Mutating a minibinder against a HotDog ACOT-type protein

The target was a HotDog ACOT-type domain-containing protein from Actinomycetes, possibly just one domain of it.

Target sequence: MSAPEIGMEVRHSRYVPYSHAHYAGNLVDGAYSLAAFGDVATEMCIRTDGDEGLFASYSDVQFKAPVRAGDCIEIIARLVRAGTRSREMEFEVRVIARGNPERSESAADLLDPPIVATTARGVVVVP

Starting 72-residue minibinder: SNNSNEIKKFKFEKDGAEYHVSVLRQKGLVTVVVEIFDKKEGKMTSMVGSAPDKKGKTFKFKKDKYEVEVTV

Structure prediction before any mutation:
Amino acid sequence: MSAPEIGMEVRHSRYVPYSHAHYAGNLVDGAYSLAAFGDVATEMCIRTDGDEGLFASYSDVQFKAPVRAGDCIEIIARLVRAGTRSREMEFEVRVIARGNPERSESAADLLDPPIVATTARGVVVVP
Amino acid sequence: SNNSNEIKKFKFEKDGAEYHVSVLRQKGLVTVVVEIFDKKEGKMTSMVGSAPDKKGKTFKFKKDKYEVEVTV
């Protein structure tokens, strides 16, 4: 357990399974990304406070680009403010690889730079 | 982990548009994501709201030509 330090990051990586596709083009619900932000926020609060925390708010949620089934993504939380019982974070989903069926059915490309798909700001409360 | 990190989804069609409503509950917070796909123009409209997790909360969304109310 470590004290909160502004600028700390928690990062998860996932392959987005095809079972999450809900639209044409294998698009995934925007809520999928918000759920993933909850996970990185939980780990952040465990690291800073030894507690999973209680999610208090989202603000400034931006869906900038689609997330698709078959994407490899990074989900990032960065601590930007810490009060006595609050931990404020910026969140981001980046697409780092994506399928390329024009090259072959199973082909995929690494994306450099990654595509920033979803961003948000959130606050979690700790005891 | 957040014990209420489950997403409930509702889908319906109206006037050539596909409505997807997702309700995400994350320990103490309810978030509603409304995604509307216009089949004719191939255009997606997205709206998001959140509030303390209390039953009977109604979210009112208004964007472009769309108005949607969601009670959770």

The site on the target included a polar loop (H22, Y23, D29), a helix (A31, L34, A35, D39), a stretch from E52 to Y58 running into a strand, and the hydrophobic pair V61 and F63. The binder met it with four strands and nearby loops. All structures and binding effects here came from computation, not experiment.

The first variant, N2H, changed a residue in the binder's N-terminal loop that only grazed target D39. Predicted affinity was essentially unchanged, so the starting design remained the incumbent, the best so far and the parent of the next variant. Histidine brushed target T42, probably too lightly to matter.

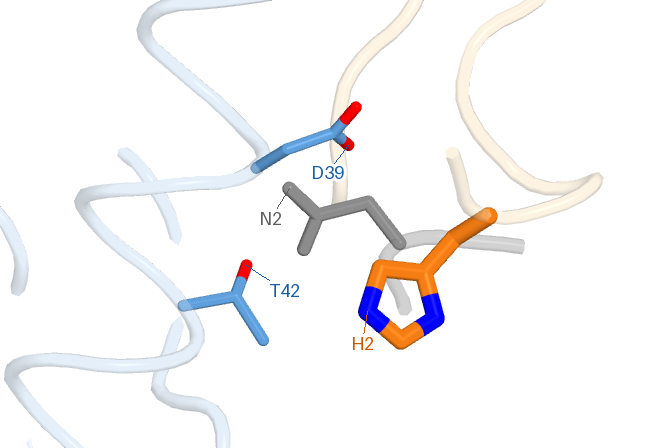
N2H near target D39 and T42, with the old binder laid onto the new pose, the old side chain gray, the new one orange and target residues blue. The close-ups each come from a single predicted structure, whose polar contacts are dashed; the description keeps to bonds found in a majority of the models.

S1K replaced the binder's first residue, whose backbone hydrogen-bonded to target E52. The mutation was computed to be unfavorable and was dropped. Lysine found no stable contact, but N2H had lost the same bond harmlessly, so that loss alone was a poor explanation.

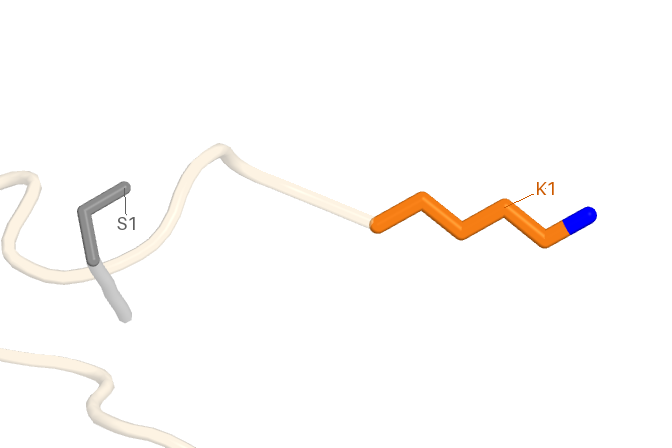
S1K, with the old binder laid onto the new pose and no target residue near enough to draw.

On the binder's first strand, K11R replaced a lysine in marginal contact with target H22. Predicted affinity held level and the incumbent stayed. Arginine hydrogen-bonded and packed with H22, a gain perhaps offset as binder K9 stopped packing against target D29 and binder S1 lost its bond.

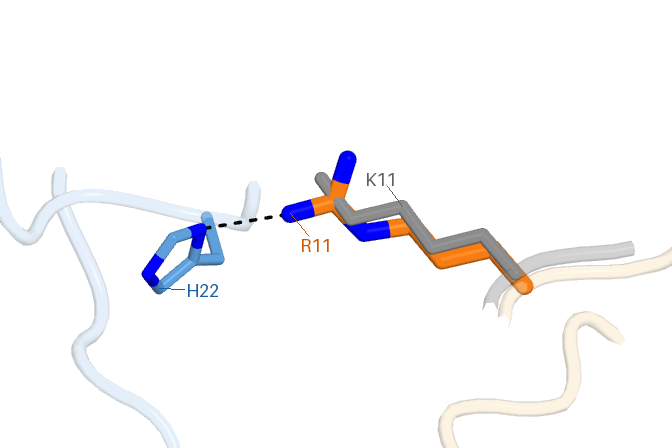
K11R beside target H22.

I7A/S22K altered first-strand I7, which rested on target A31, and second-strand S22, which skimmed target D29 and A31. Predicted affinity was lower, and neither was kept. Alanine lost contact, while K22 packed against D29 and A31. Binder K9 lost its salt bridge to D29, suggesting that the new lysine intruded on an existing pairing.

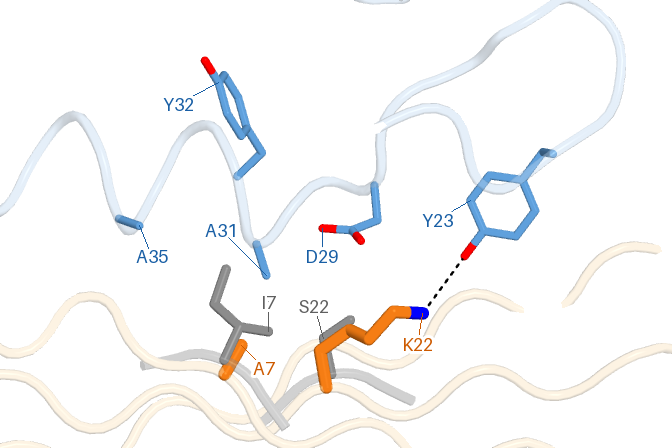
I7A/S22K with target Y23, D29, A31, Y32 and A35.

In E35D/M44I, the third-strand glutamate had hydrogen-bonded to target Y23 and the G30 backbone, close to like-charged D29; the fourth-strand methionine had lain against Y23. The pair was computed to be neutral and was set aside. Aspartate lost the Y23 bond without escaping D29, while isoleucine added packing on target L27, so the changes may have cancelled.

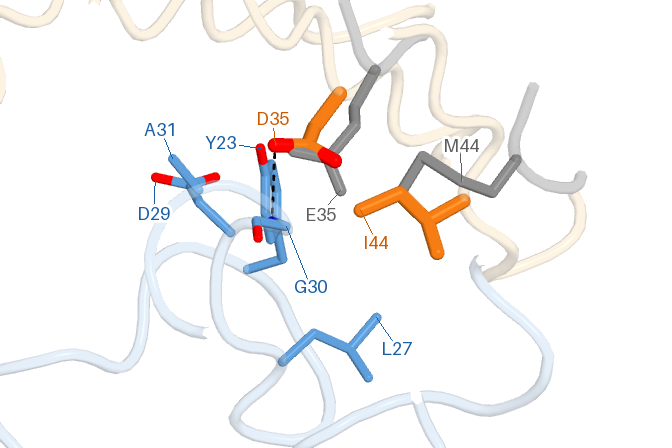
E35D/M44I with target Y23, L27, D29 and G30.

N2S/K27W changed two binder loops. N2 had grazed target D39, while K27 had packed against target L54 and shared a backbone hydrogen bond with F55. The variant had lower predicted affinity and was discarded. Serine brushed target E52; tryptophan kept L54 but lost the F55 bond, and binder Q26 stopped packing on target Y58. The bulky ring may have unsettled the loop.

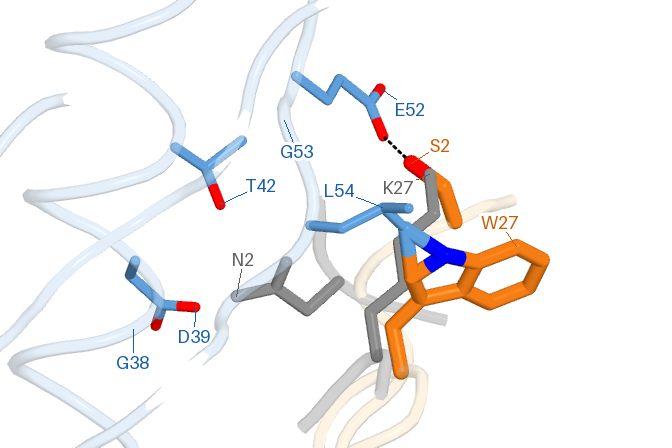
N2S/K27W near target D39, E52 and L54.

N5L/K27G removed the same lysine along with binder N5, a loop residue hydrogen-bonded to target D39 and the A35 backbone. Predicted affinity hardly moved, leaving the incumbent in place. Leucine kept only packing on A35, and glycine made little contact. New hydrogen bonds from binder N3 to target T42, E52 and G53 possibly compensated.

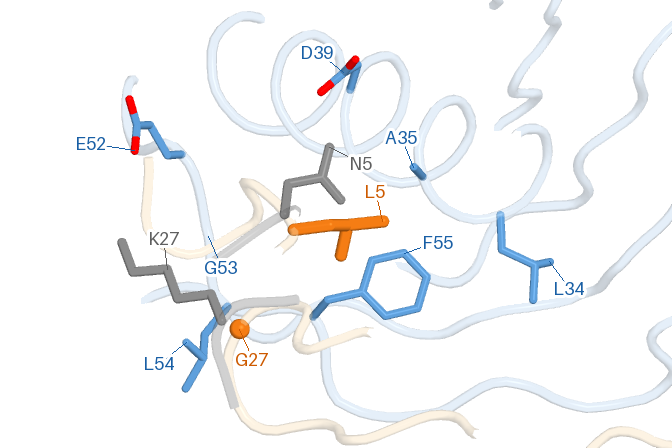
N5L/K27G with target A35, D39, L54 and F55.

E18P/S46A replaced residues on the binder's second and fourth strands that lightly touched target Y23 and F63, respectively. The computed effect was negligible, and the pair was not adopted. Proline made no steady contact and alanine settled against F63, perhaps balancing the loss of binder M44's packing on Y23.

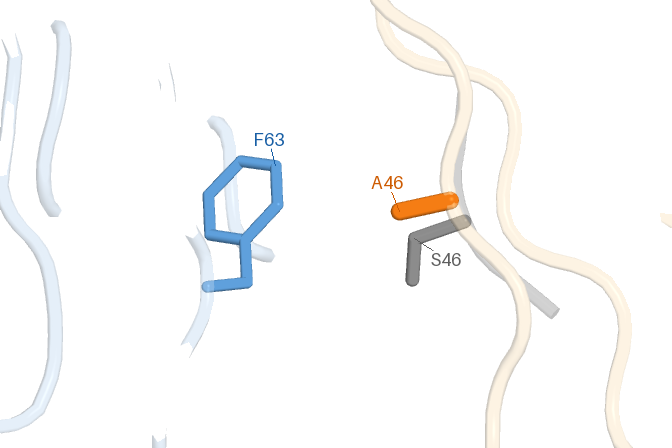
S46A beside target F63.

N5A/K9H changed binder N5, with its bonds to target A35 and D39, and first-strand K9, which hydrogen-bonded to target H22 and formed a salt bridge with D29. Predicted affinity was far higher, and this variant became the incumbent. Alanine only grazed A35, and histidine packed against H22. Binder N2 now engaged target E52, G53 and L54, while binder Q26 gave up its bonds to target L34 and Y58. The gain may have come from this wider rearrangement; neither mutation was tested alone.

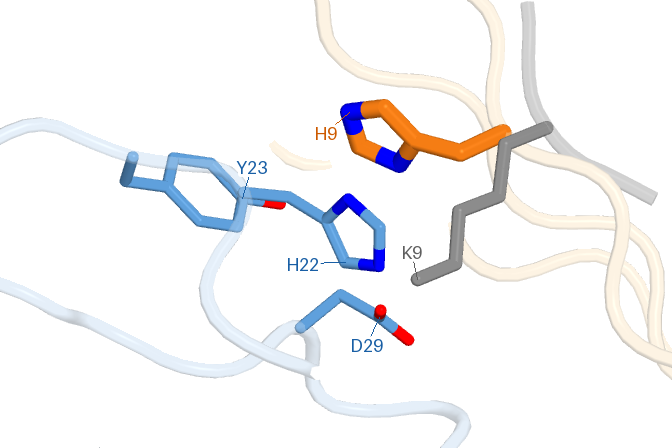
K9H with target H22, Y23 and D29.

H20F exchanged a second-strand histidine lying against target Y23. It made no real difference to predicted affinity and was not retained. Phenylalanine packed on the same tyrosine, suggesting that this contact did not need histidine's polar atoms.

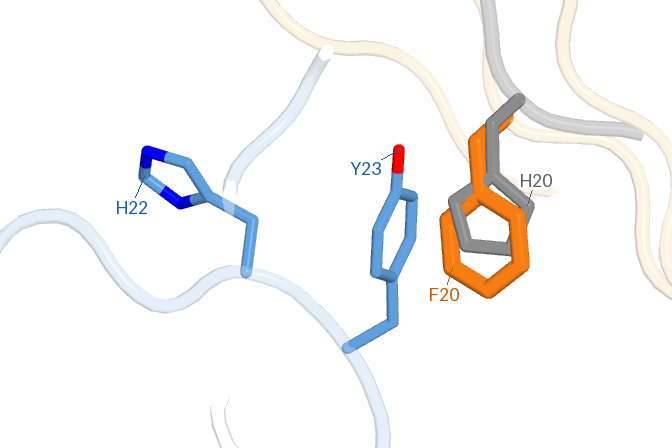
H20F beside target H22 and Y23.

I7S/F37W replaced binder I7, packed on target A31, and third-strand F37, which had no stable target contact. This combination was computed to be neutral, so the incumbent stood. Neither new residue held a contact. I7 thus looked dispensable, hinting that S22K had caused the earlier I7A/S22K penalty, although the backgrounds differed.

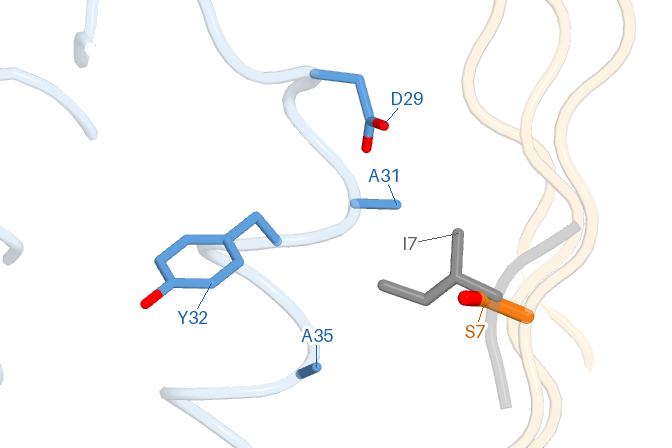
I7S near target D29, A31, Y32 and A35.

Next came Q26E/S50A. Second-strand Q26 now packed against target A35 and G38 and hydrogen-bonded to D39 and the A35 backbone; fourth-strand S50 skimmed target S57 and Y58. The variant was computed to be strongly unfavorable and was rejected. Glutamate left the helix to bond with Y58, alanine made no lasting contact, and the binder's N-terminus lost part of its grip. Unlike glutamine, charged glutamate cannot donate hydrogen bonds and would be repelled by D39, a plausible cause, though S50A may have contributed.

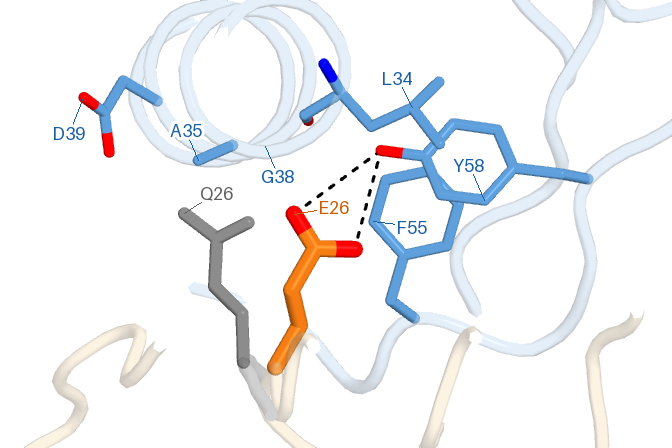
Q26E with target A35, G38, D39 and Y58.

S4E/H20L changed binder S4, a loop residue without a steady partner, and H20, which rested on target Y23. Predicted affinity was higher, and both mutations entered the incumbent. Glutamate stayed free, while leucine packed against target Y23 and D29, and binder K11 gained a hydrogen bond to the target H22 backbone. Leucine may have fitted this loop better than either ring, but an effect of S4E could not be excluded.

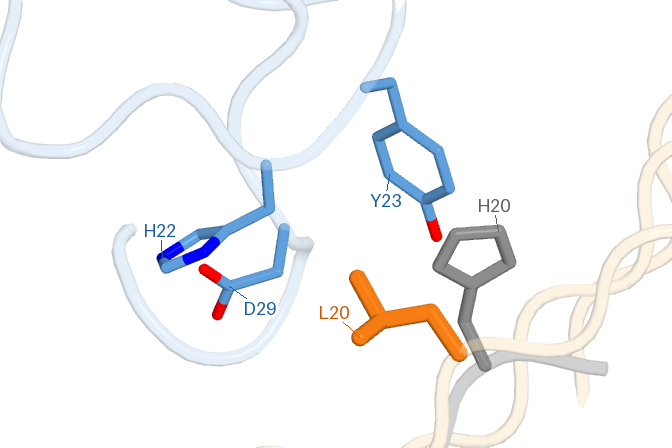
H20L with target H22, Y23 and D29.

L24W enlarged a second-strand leucine seated on target L34 and A35. The result was a much lower predicted affinity, and leucine stayed. Tryptophan touched the same residues, so the contacts did not explain the drop; its ring may have been too large to sit comfortably against the helix.

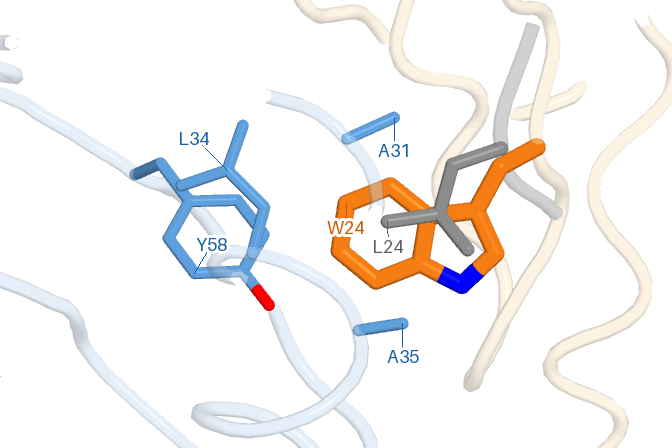
L24W with target A31, L34, A35 and Y58.

K27N/S50T revisited binder K27, by now packed against target G38, T42 and F55 and hydrogen-bonded to T42 and the backbones of E52, G53 and F55. Binder S50 grazed target Y58. The pair was computed to be unfavorable and was left behind. Threonine still grazed Y58, while asparagine held only F55, probably being too short to reach lysine's other partners.

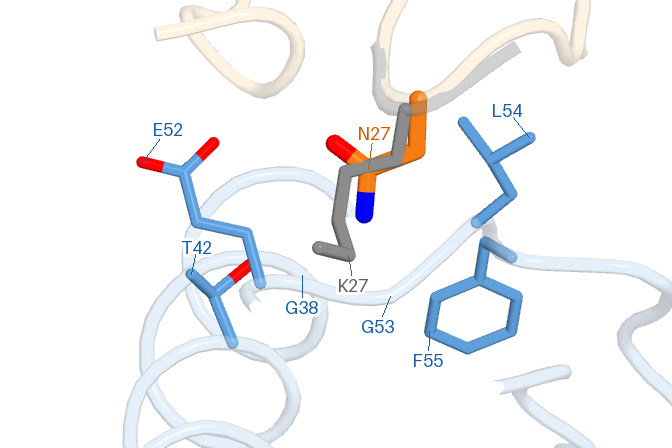
K27N with target G38, T42, E52, G53 and F55.

In L29V/S46F, third-strand L29 had lain against target F55 and Y58, and binder S46 against target F63. Predicted affinity came out lower, so the incumbent was kept. Valine lost Y58, and phenylalanine gained no partner beyond F63. Either shorter reach at 29 or crowding at 46 could have been responsible.

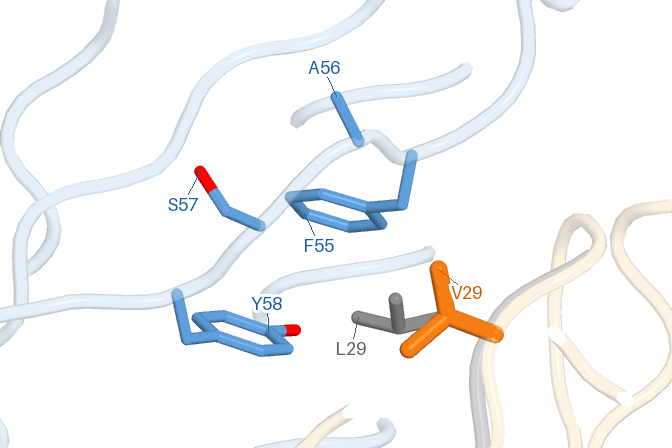
L29V beside target F55, A56, S57 and Y58.

H9Y replaced the first-strand histidine, which at this stage packed and hydrogen-bonded with both target H22 and D29. The mutation was computed to be favorable and was carried forward. Tyrosine kept both packing contacts and the D29 bond; binder M44 regained target Y23, while binder L20 left D29. The larger ring perhaps filled the space better, though the contacts alone did not show why.

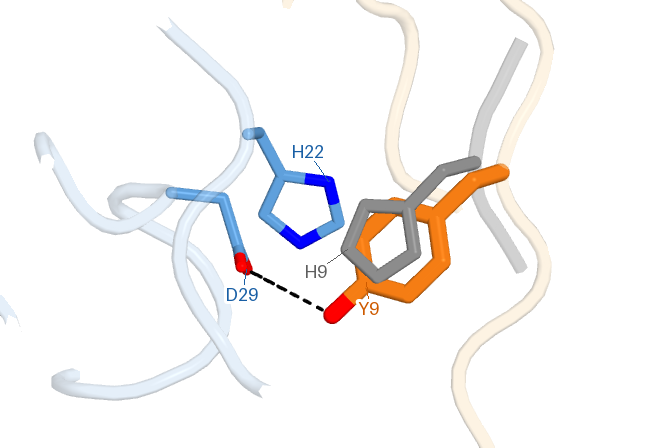
H9Y with target H22 and D29.

The best design overall was S4E/N5A/K9Y/H20L, with far higher predicted affinity than the start and a confidently modelled interface.

Final sequence: SNNEAEIKYFKFEKDGAEYLVSVLRQKGLVTVVVEIFDKKEGKMTSMVGSAPDKKGKTFKFKKDKYEVEVTV

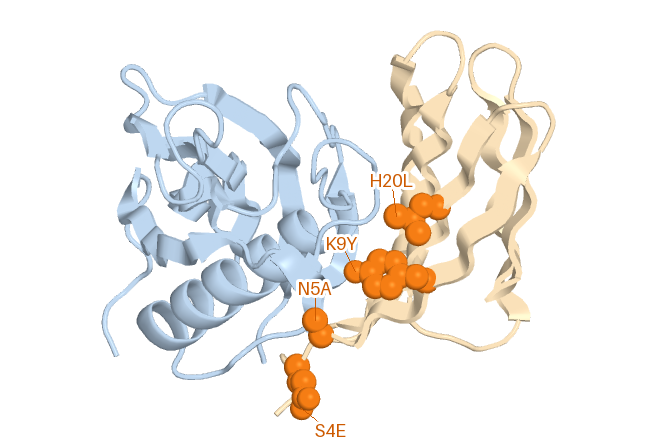
The final complex, with the target pale blue, the binder pale orange and side chains that differ from the start as orange spheres.

At the target's H22, Y23 and D29 loop, the predictions favored a hydrogen-bonding aromatic residue at binder position 9, with tyrosine the only improvement isolated by a single mutation. Leucine at 20 also appeared to suit that loop, and alanine at 5 and glutamate at 4 accompanied gains without proven roles. Along the target's helix and neighboring strand, the preferred binder residues were a medium-sized hydrophobe at 24, a neutral hydrogen-bond donor such as glutamine at 26, a long lysine at 27 and leucine at 29, the last three inferred from paired mutations. Binder N2 and N3 added polar contacts, while V33 and V48, never varied, covered target A31, V61 and F63.

The predictions argued most strongly against tryptophan at binder position 24 and, from a paired mutation, an acid at 26 facing target D39. Lysine at 1 was also disfavored, as were variants carrying lysine at 22, tryptophan or asparagine at 27, or valine at 29 with phenylalanine at 46.